# Side-chain recognition between a minibinder and an Rrf2-family regulator

The target is a putative Rrf2-family transcriptional regulator from Bacillota.

Target sequence: MEITRKAEYAIAALLDLALLPPGESTLSKDIAKRQAIPSNFLPQIMAALSRHGWVDSTRGAGGGVRLAVEAETITLQAVIEVIEGPIAINRCLVGGGSCPNQAGCPLHHVWARAQSAMLDVLAKTTIADLVTAKRAIGEKKAGDGAG

Starting binder sequence: GKEEALKAYMKIFEEFGEFLVEQVKARKMTVKEALRKNNALQNEIRKAIDEELGPQKVYQFSYMAHEFNNKLYKKMRDLRKEIERLRKEGGEPQ

In silico complex, binder last:
Amino acid sequence: MEITRKAEYAIAALLDLALLPPGESTLSKDIAKRQAIPSNFLPQIMAALSRHGWVDSTRGAGGGVRLAVEAETITLQAVIEVIEGPIAINRCLVGGGSCPNQAGCPLHHVWARAQSAMLDVLAKTTIADLVTAKRAIGEKKAGDGAG
Amino acid sequence: GKEEALKAYMKIFEEFGEFLVEQVKARKMTVKEALRKNNALQNEIRKAIDEELGPQKVYQFSYMAHEFNNKLYKKMRDLRKEIERLRKEGGEPQ
């Protein structure tokens, strides 16, 4: 099971906002342009992020959107779950882990372990971690090239 | 059993979340610190569930915590906006 493009775009939008100077806003269409987010996903992504208090609209001249909470408080697990609901690596884990054959299925326990390991990584990775990684990549490319 | 232990962990998570809301309302904690503490407790409980109850119960906890967190995030958003509004009306930060 793969994480959907919608969830990836939501993470990309939050990362884009987190890379702006603190308190700075930008237009949603500019986020979409920078992150290559299709226009059919953008309104619903931004609405979900706003409803959960991660993004605020800025009033007045130059209106737009900005990050409403610190990037370190937003985990990847939370973003994915806001967009898609709880993640299930396999069908037998859907609905809170209920499966008619659970007691006799050796694969169920393997999937449950894999699910737990994946959630551990996603719950500990924040948008701020992605900002740090992105800036490190950019710094390395600048040092390697024209600077 | 494992079901009772899972429910106890979820109750701890929910009660702490309610405590965090009250701390922010009373100006004893910032929204940032409350969200950090909520994330930290969720991670600690997930680890405990994985070690004590197994990874199957980790998924079940994540499902229930997601439902609770949707409510918590909205409350924290509303509190952040209310606190900011009151600071502007009262002038200097309190």

All structures and changes in binding described here are predictions of a computational model, not experimental observations.

## Binder Arg46 and the surrounding helix surfaces

The first variant carries Arg46Met in binder helix 2, where the arginine forms a salt bridge with target Asp120 and lies near the like-charged target Lys124. From what the model says, Arg46Met likely diminishes binding greatly. The variant cannot be placed reliably on the target. Methionine keeps a long, flexible chain but has no charge, which suggests that arginine's polar tip matters here.

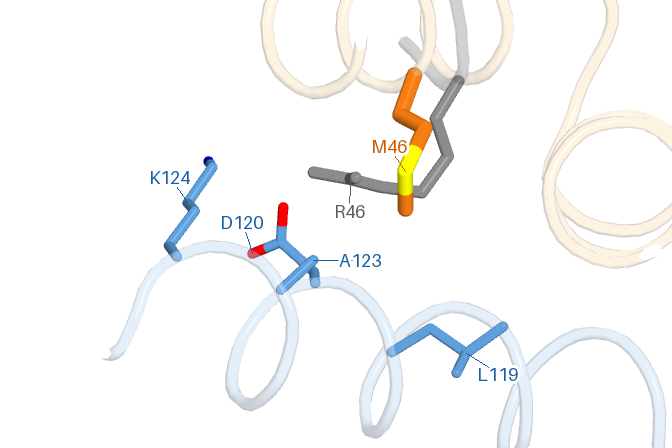
Arg46Met is shown with the old side chain in gray, the new one in orange, and target Leu119, Asp120, Ala123 and Lys124 in blue. These views use one predicted model apiece and draw its polar contacts as dashes; some don't hold up in repeat predictions, and the text doesn't count them.

Gln42Thr, a turn earlier in the same helix, replaces a glutamine that only grazes target Gln77. Should the binder carry it, its predicted affinity falls sharply. No dependable arrangement of the complex emerges, and so light a contact does not explain the loss. Threonine's branched side chain may suit the helix poorly.

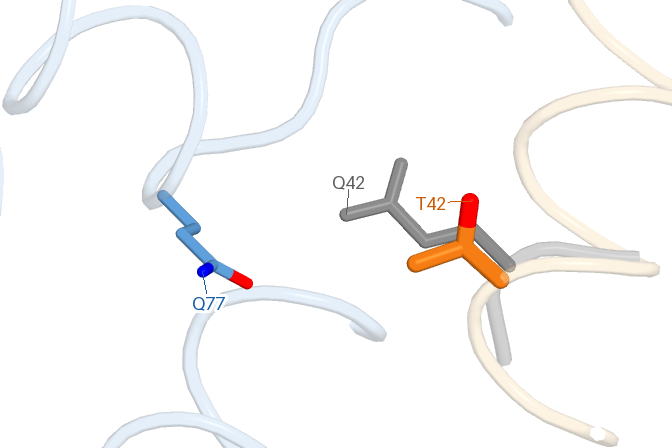
Gln42Thr is shown beside target Gln77.

In binder helix 3, Tyr59Phe removes the hydroxyl from a ring that rests against target Ile87 and Ala88. Versus the best design so far, still the starting sequence, it is predicted to bind worse. Its position on the target is uncertain, but since the ring remains, the hydroxyl probably contributes, perhaps through hydrogen bonding.

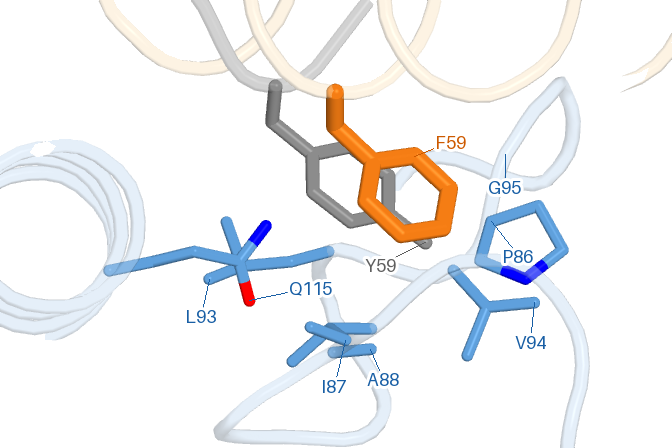
Tyr59Phe is shown among target residues including Pro86, Ile87, Ala88 and Leu93.

Ser62Trp puts a bulky ring in helix 3, where serine lightly brushes target Gln77 and Glu81. Set against the best design so far, the variant's computed binding is far inferior. The model settles on no clear binding mode, possibly because tryptophan needs more room than the site offers.

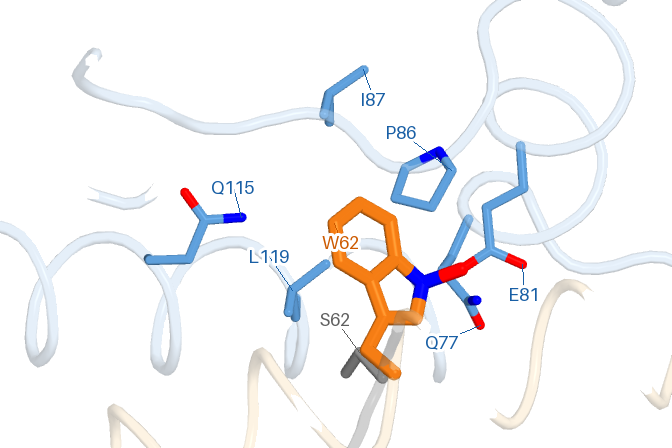
Ser62Trp is shown with target Gln77, Glu81, Pro86, Ile87, Gln115 and Leu119.

Arg46Tyr exchanges the partner of target Asp120 for an aromatic residue. Modelled binding after this substitution is much worse than that of the best design so far, and the new contacts cannot be assigned. Neither methionine nor tyrosine stands in for arginine, so a combination of reach and positive charge seems preferred. The starting sequence remains in place.

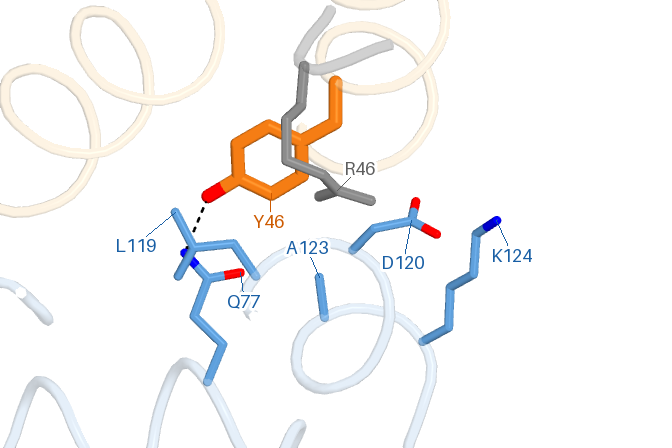
Arg46Tyr is shown with target Gln77, Leu119, Asp120, Ala123 and Lys124.

## Around target Arg51, Pro86 and Ala123

Lys74Arg alters a helix 3 residue that makes only glancing contact with target Arg51. With it, predicted binding comes out stronger, and the substitution is carried forward. Binder Arg74 lies close to the like-charged target Arg51, while binder Arg77 loses its hydrogen bond to the backbone of target Ser50. These contacts do not account for the gain.

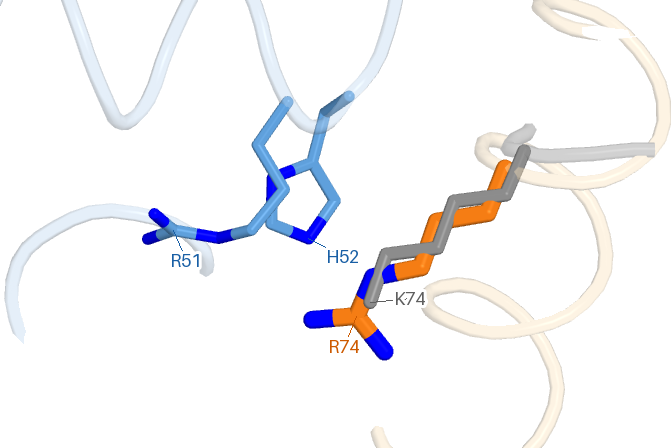
Lys74Arg is shown beside target Arg51 and His52.

Tyr63His changes a helix 3 ring that lies against target loop residues Pro86, Gly95 and Gly96. According to the model, it likely weakens binding greatly relative to the Lys74Arg design. No trustworthy placement results. The smaller, more polar histidine may cover the proline and glycine surface poorly.

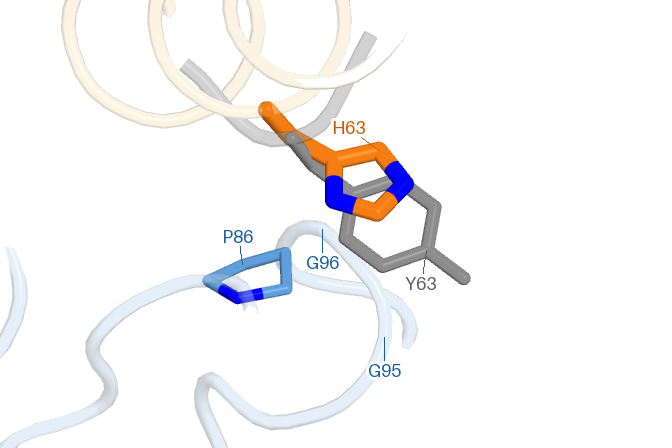
Tyr63His is shown with target Pro86, Gly95 and Gly96.

Asn43Gly removes a helix 2 side chain that just reaches target Ala123 and Lys124. If the binder carries it, affinity is expected to fall. The glycine makes no lasting contact with the target. Binder Arg46 trades its salt bridge with target Asp120 for a hydrogen bond to target Gln77, and binder Tyr59 gains one to the backbone of target Leu93. The lost charge pair, or a helix loosened by glycine, may outweigh those additions.

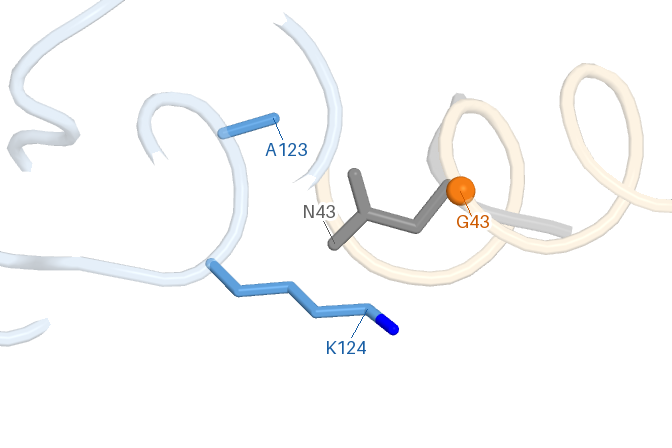
Asn43Gly is shown beside target Ala123 and Lys124.

Tyr63Met puts a flexible, nonpolar chain in place of the ring on target Pro86, Gly95 and Gly96. Versus the best design so far, it binds worse in the model. Methionine keeps only the Pro86 contact, and the binder shifts: its Lys47 gains a salt bridge with target Asp120, while its Tyr59 loses contact with target Leu93. Reduced coverage of the target loops is a plausible cause.

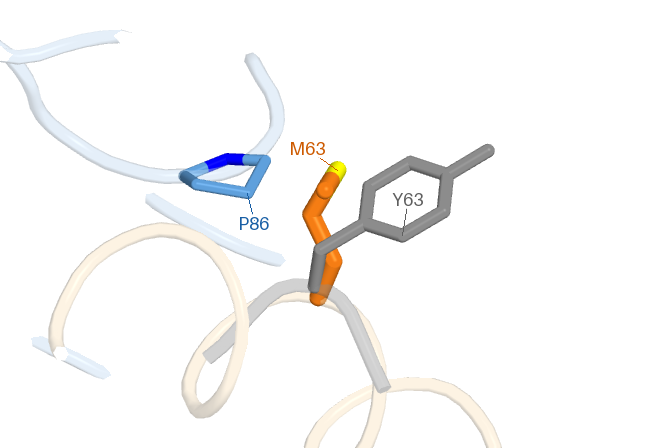
Tyr63Met is shown beside target Pro86, with the old binder laid onto the new pose.

## Contacts with target Thr73, Asp120 and His52

Asn39Ile replaces a helix 2 asparagine that hydrogen-bonds to the backbone of target Thr73. Set against the best design so far, the variant has superior predicted binding, and Ile39 is kept alongside Arg74. The isoleucine nestles against target Thr73 and Thr75. Elsewhere, binder Gln56 gains a hydrogen bond to target Gln102, and binder Asn70 loses its packing against target His52. Threonines offer methyl groups as well as hydroxyls, so nonpolar contact may more than repay the lost hydrogen bond.

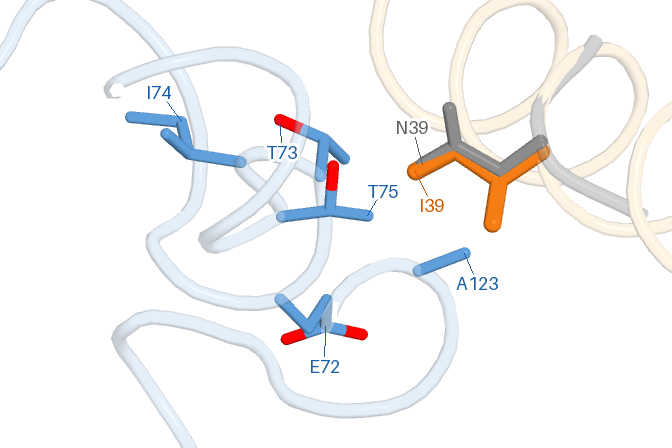
Asn39Ile is shown with target Glu72, Thr73, Ile74, Thr75 and Ala123.

The next variant combines Arg46Tyr with Tyr59Gln. The original arginine pairs with target Asp120, while binder Tyr59 touches target Ala88, Leu93, Gly96 and Gln115 and hydrogen-bonds to the Leu93 backbone. Computed binding after both substitutions is far worse than that of the best design so far, with no credible docked structure. Arg46Tyr is damaging alone in the starting design, so the cost of losing the ring at position 59 cannot be separated out.

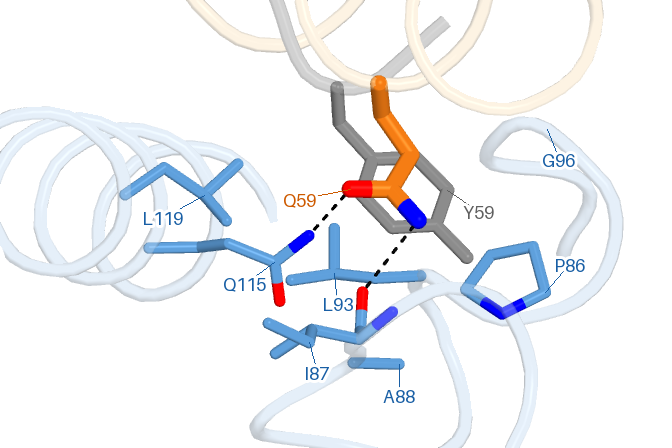
Tyr59Gln is shown among target residues including Ala88, Leu93, Gly96 and Gln115.

Asn70Thr changes a helix 3 residue that hydrogen-bonds to target His52. With it, predicted binding comes out much stronger, and this variant becomes the best design so far. Threonine keeps the hydrogen bond and also presses against the histidine, a dual role that may underlie the gain.

Distant contacts change too. Binder Arg46 now lies against target Leu119, binder Lys47 takes over the salt bridge with target Asp120, and binder Pro55 meets target Leu93. Binder Lys32 loses its salt bridge with target Glu72. The benefit therefore need not be wholly local, and the pairing of Arg46 with target Asp120 appears dispensable in this setting.

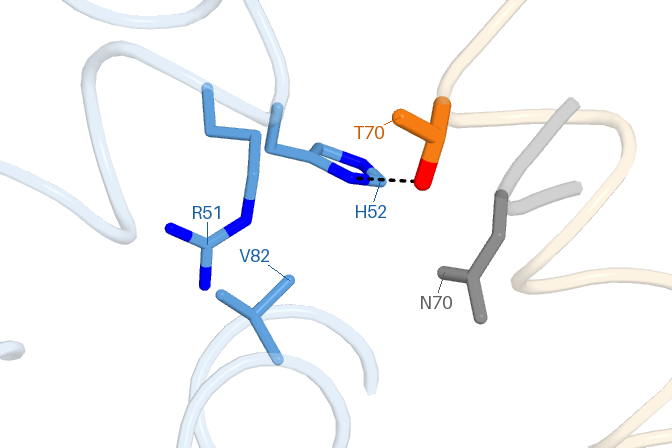
Asn70Thr is shown with target Arg51, His52 and Val82.

## Along binder helix 3

Gln56Glu introduces a charge where glutamine contacts target Leu93, Val94 and Gly95 and hydrogen-bonds to target Gln102 and the backbone of target Cys92. From what the model says, it likely has little effect on binding, and it is not carried forward. Glutamate keeps the contacts with Val94, Gly95 and Gln102 but loses the others. Its similar shape may preserve enough of the fit.

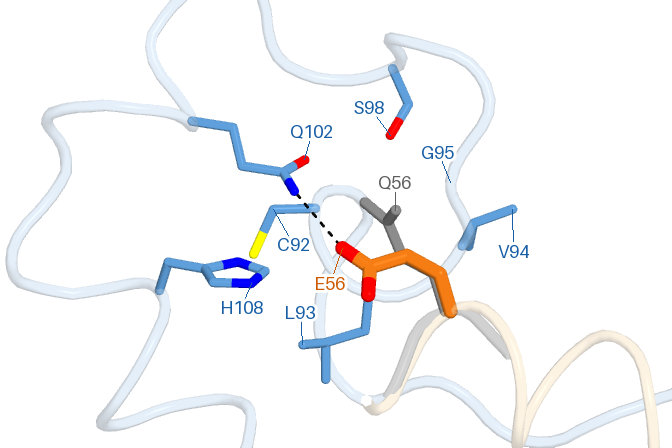
Gln56Glu is shown among target residues including Cys92, Leu93, Val94, Gly95 and Gln102.

Tyr63Lys and His66Leu come together, replacing residues that rest on target Pro86 and Val82, respectively. Should the binder carry both, its predicted affinity rises, and both are retained. Lys63 still touches target Pro86, while Leu66 meets target Glu81 as well as Val82. Leucine may suit the nonpolar valine better, and lysine's methylene chain may cover the proline adequately. Neither is tested alone, so the gain belongs to the pair.

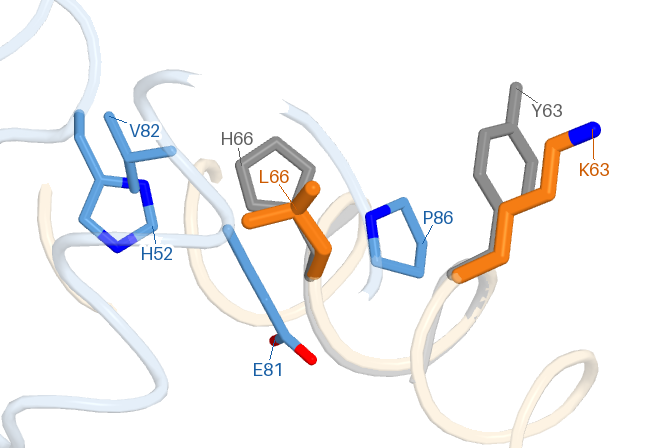
His66Leu and Tyr63Lys are shown with target His52, Glu81, Val82 and Pro86.

Leu66Asp is paired with Arg80Gln. The leucine lies against target Glu81 and Val82, while the arginine forms a salt bridge with target Glu70 and a hydrogen bond to the backbone of target Ala68. Versus the best design so far, this variant is predicted to bind far worse, and its geometry is unresolved. Aspartate could repel target Glu81, and glutamine cannot form the salt bridge, so either or both may be responsible.

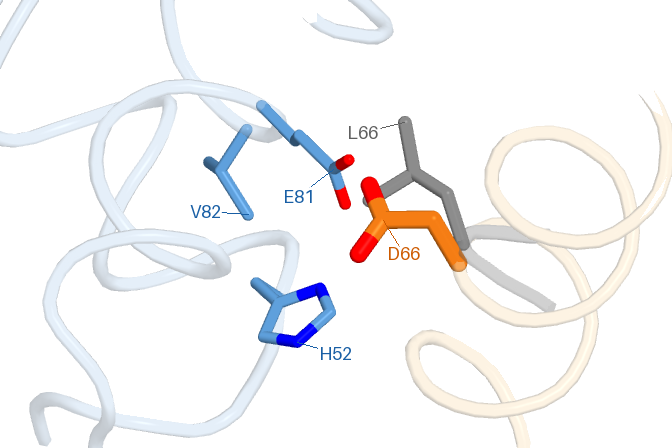
Leu66Asp is shown with target His52, Glu81 and Val82, with the variant laid onto the earlier design's pose.

## The assembled interface

The best design overall carries Asn39Ile, Tyr63Lys, His66Leu, Asn70Thr and Lys74Arg, and its predicted binding is far better than that of the start.

Final binder sequence: GKEEALKAYMKIFEEFGEFLVEQVKARKMTVKEALRKNIALQNEIRKAIDEELGPQKVYQFSKMALEFNTKLYRKMRDLRKEIERLRKEGGEPQ

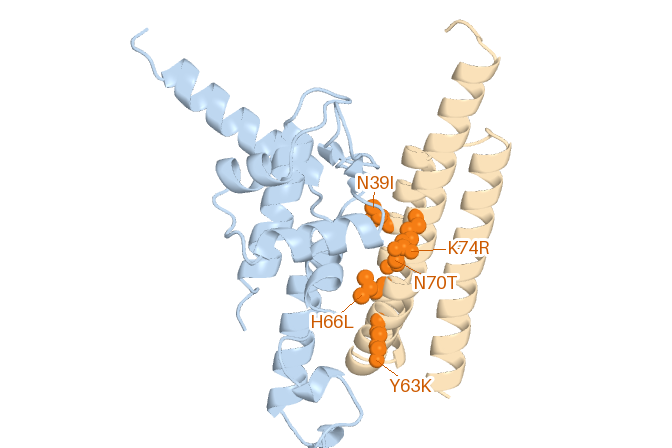
The final complex is shown with the target in pale blue, the binder in pale orange, and side chains that differ from the start as orange spheres.

On binder helix 2, the predictions favor nonpolar isoleucine at position 39 against target Thr73 and Thr75, and long, positively charged arginine at 46 near target Leu119 and Asp120. On helix 3, they favor tyrosine, hydroxyl included, at 59 against the target loop around Ala88, and threonine at 70, which both hydrogen-bonds to and packs against target His52. Lysine at 63 and leucine at 66 are favored as a pair, over target Pro86 and Val82. Arginine is preferred to lysine at 74, where in the final complex it hydrogen-bonds to the backbone of target Arg51. Position 56 accepts glutamine or glutamate.

The predictions disfavor methionine or tyrosine at binder position 46, threonine at 42, glycine at 43, phenylalanine at 59, bulky tryptophan at 62, and histidine or methionine as lone substitutions at 63. They also disfavor placing an acid at 66, beside target Glu81, while removing the positive charge at 80.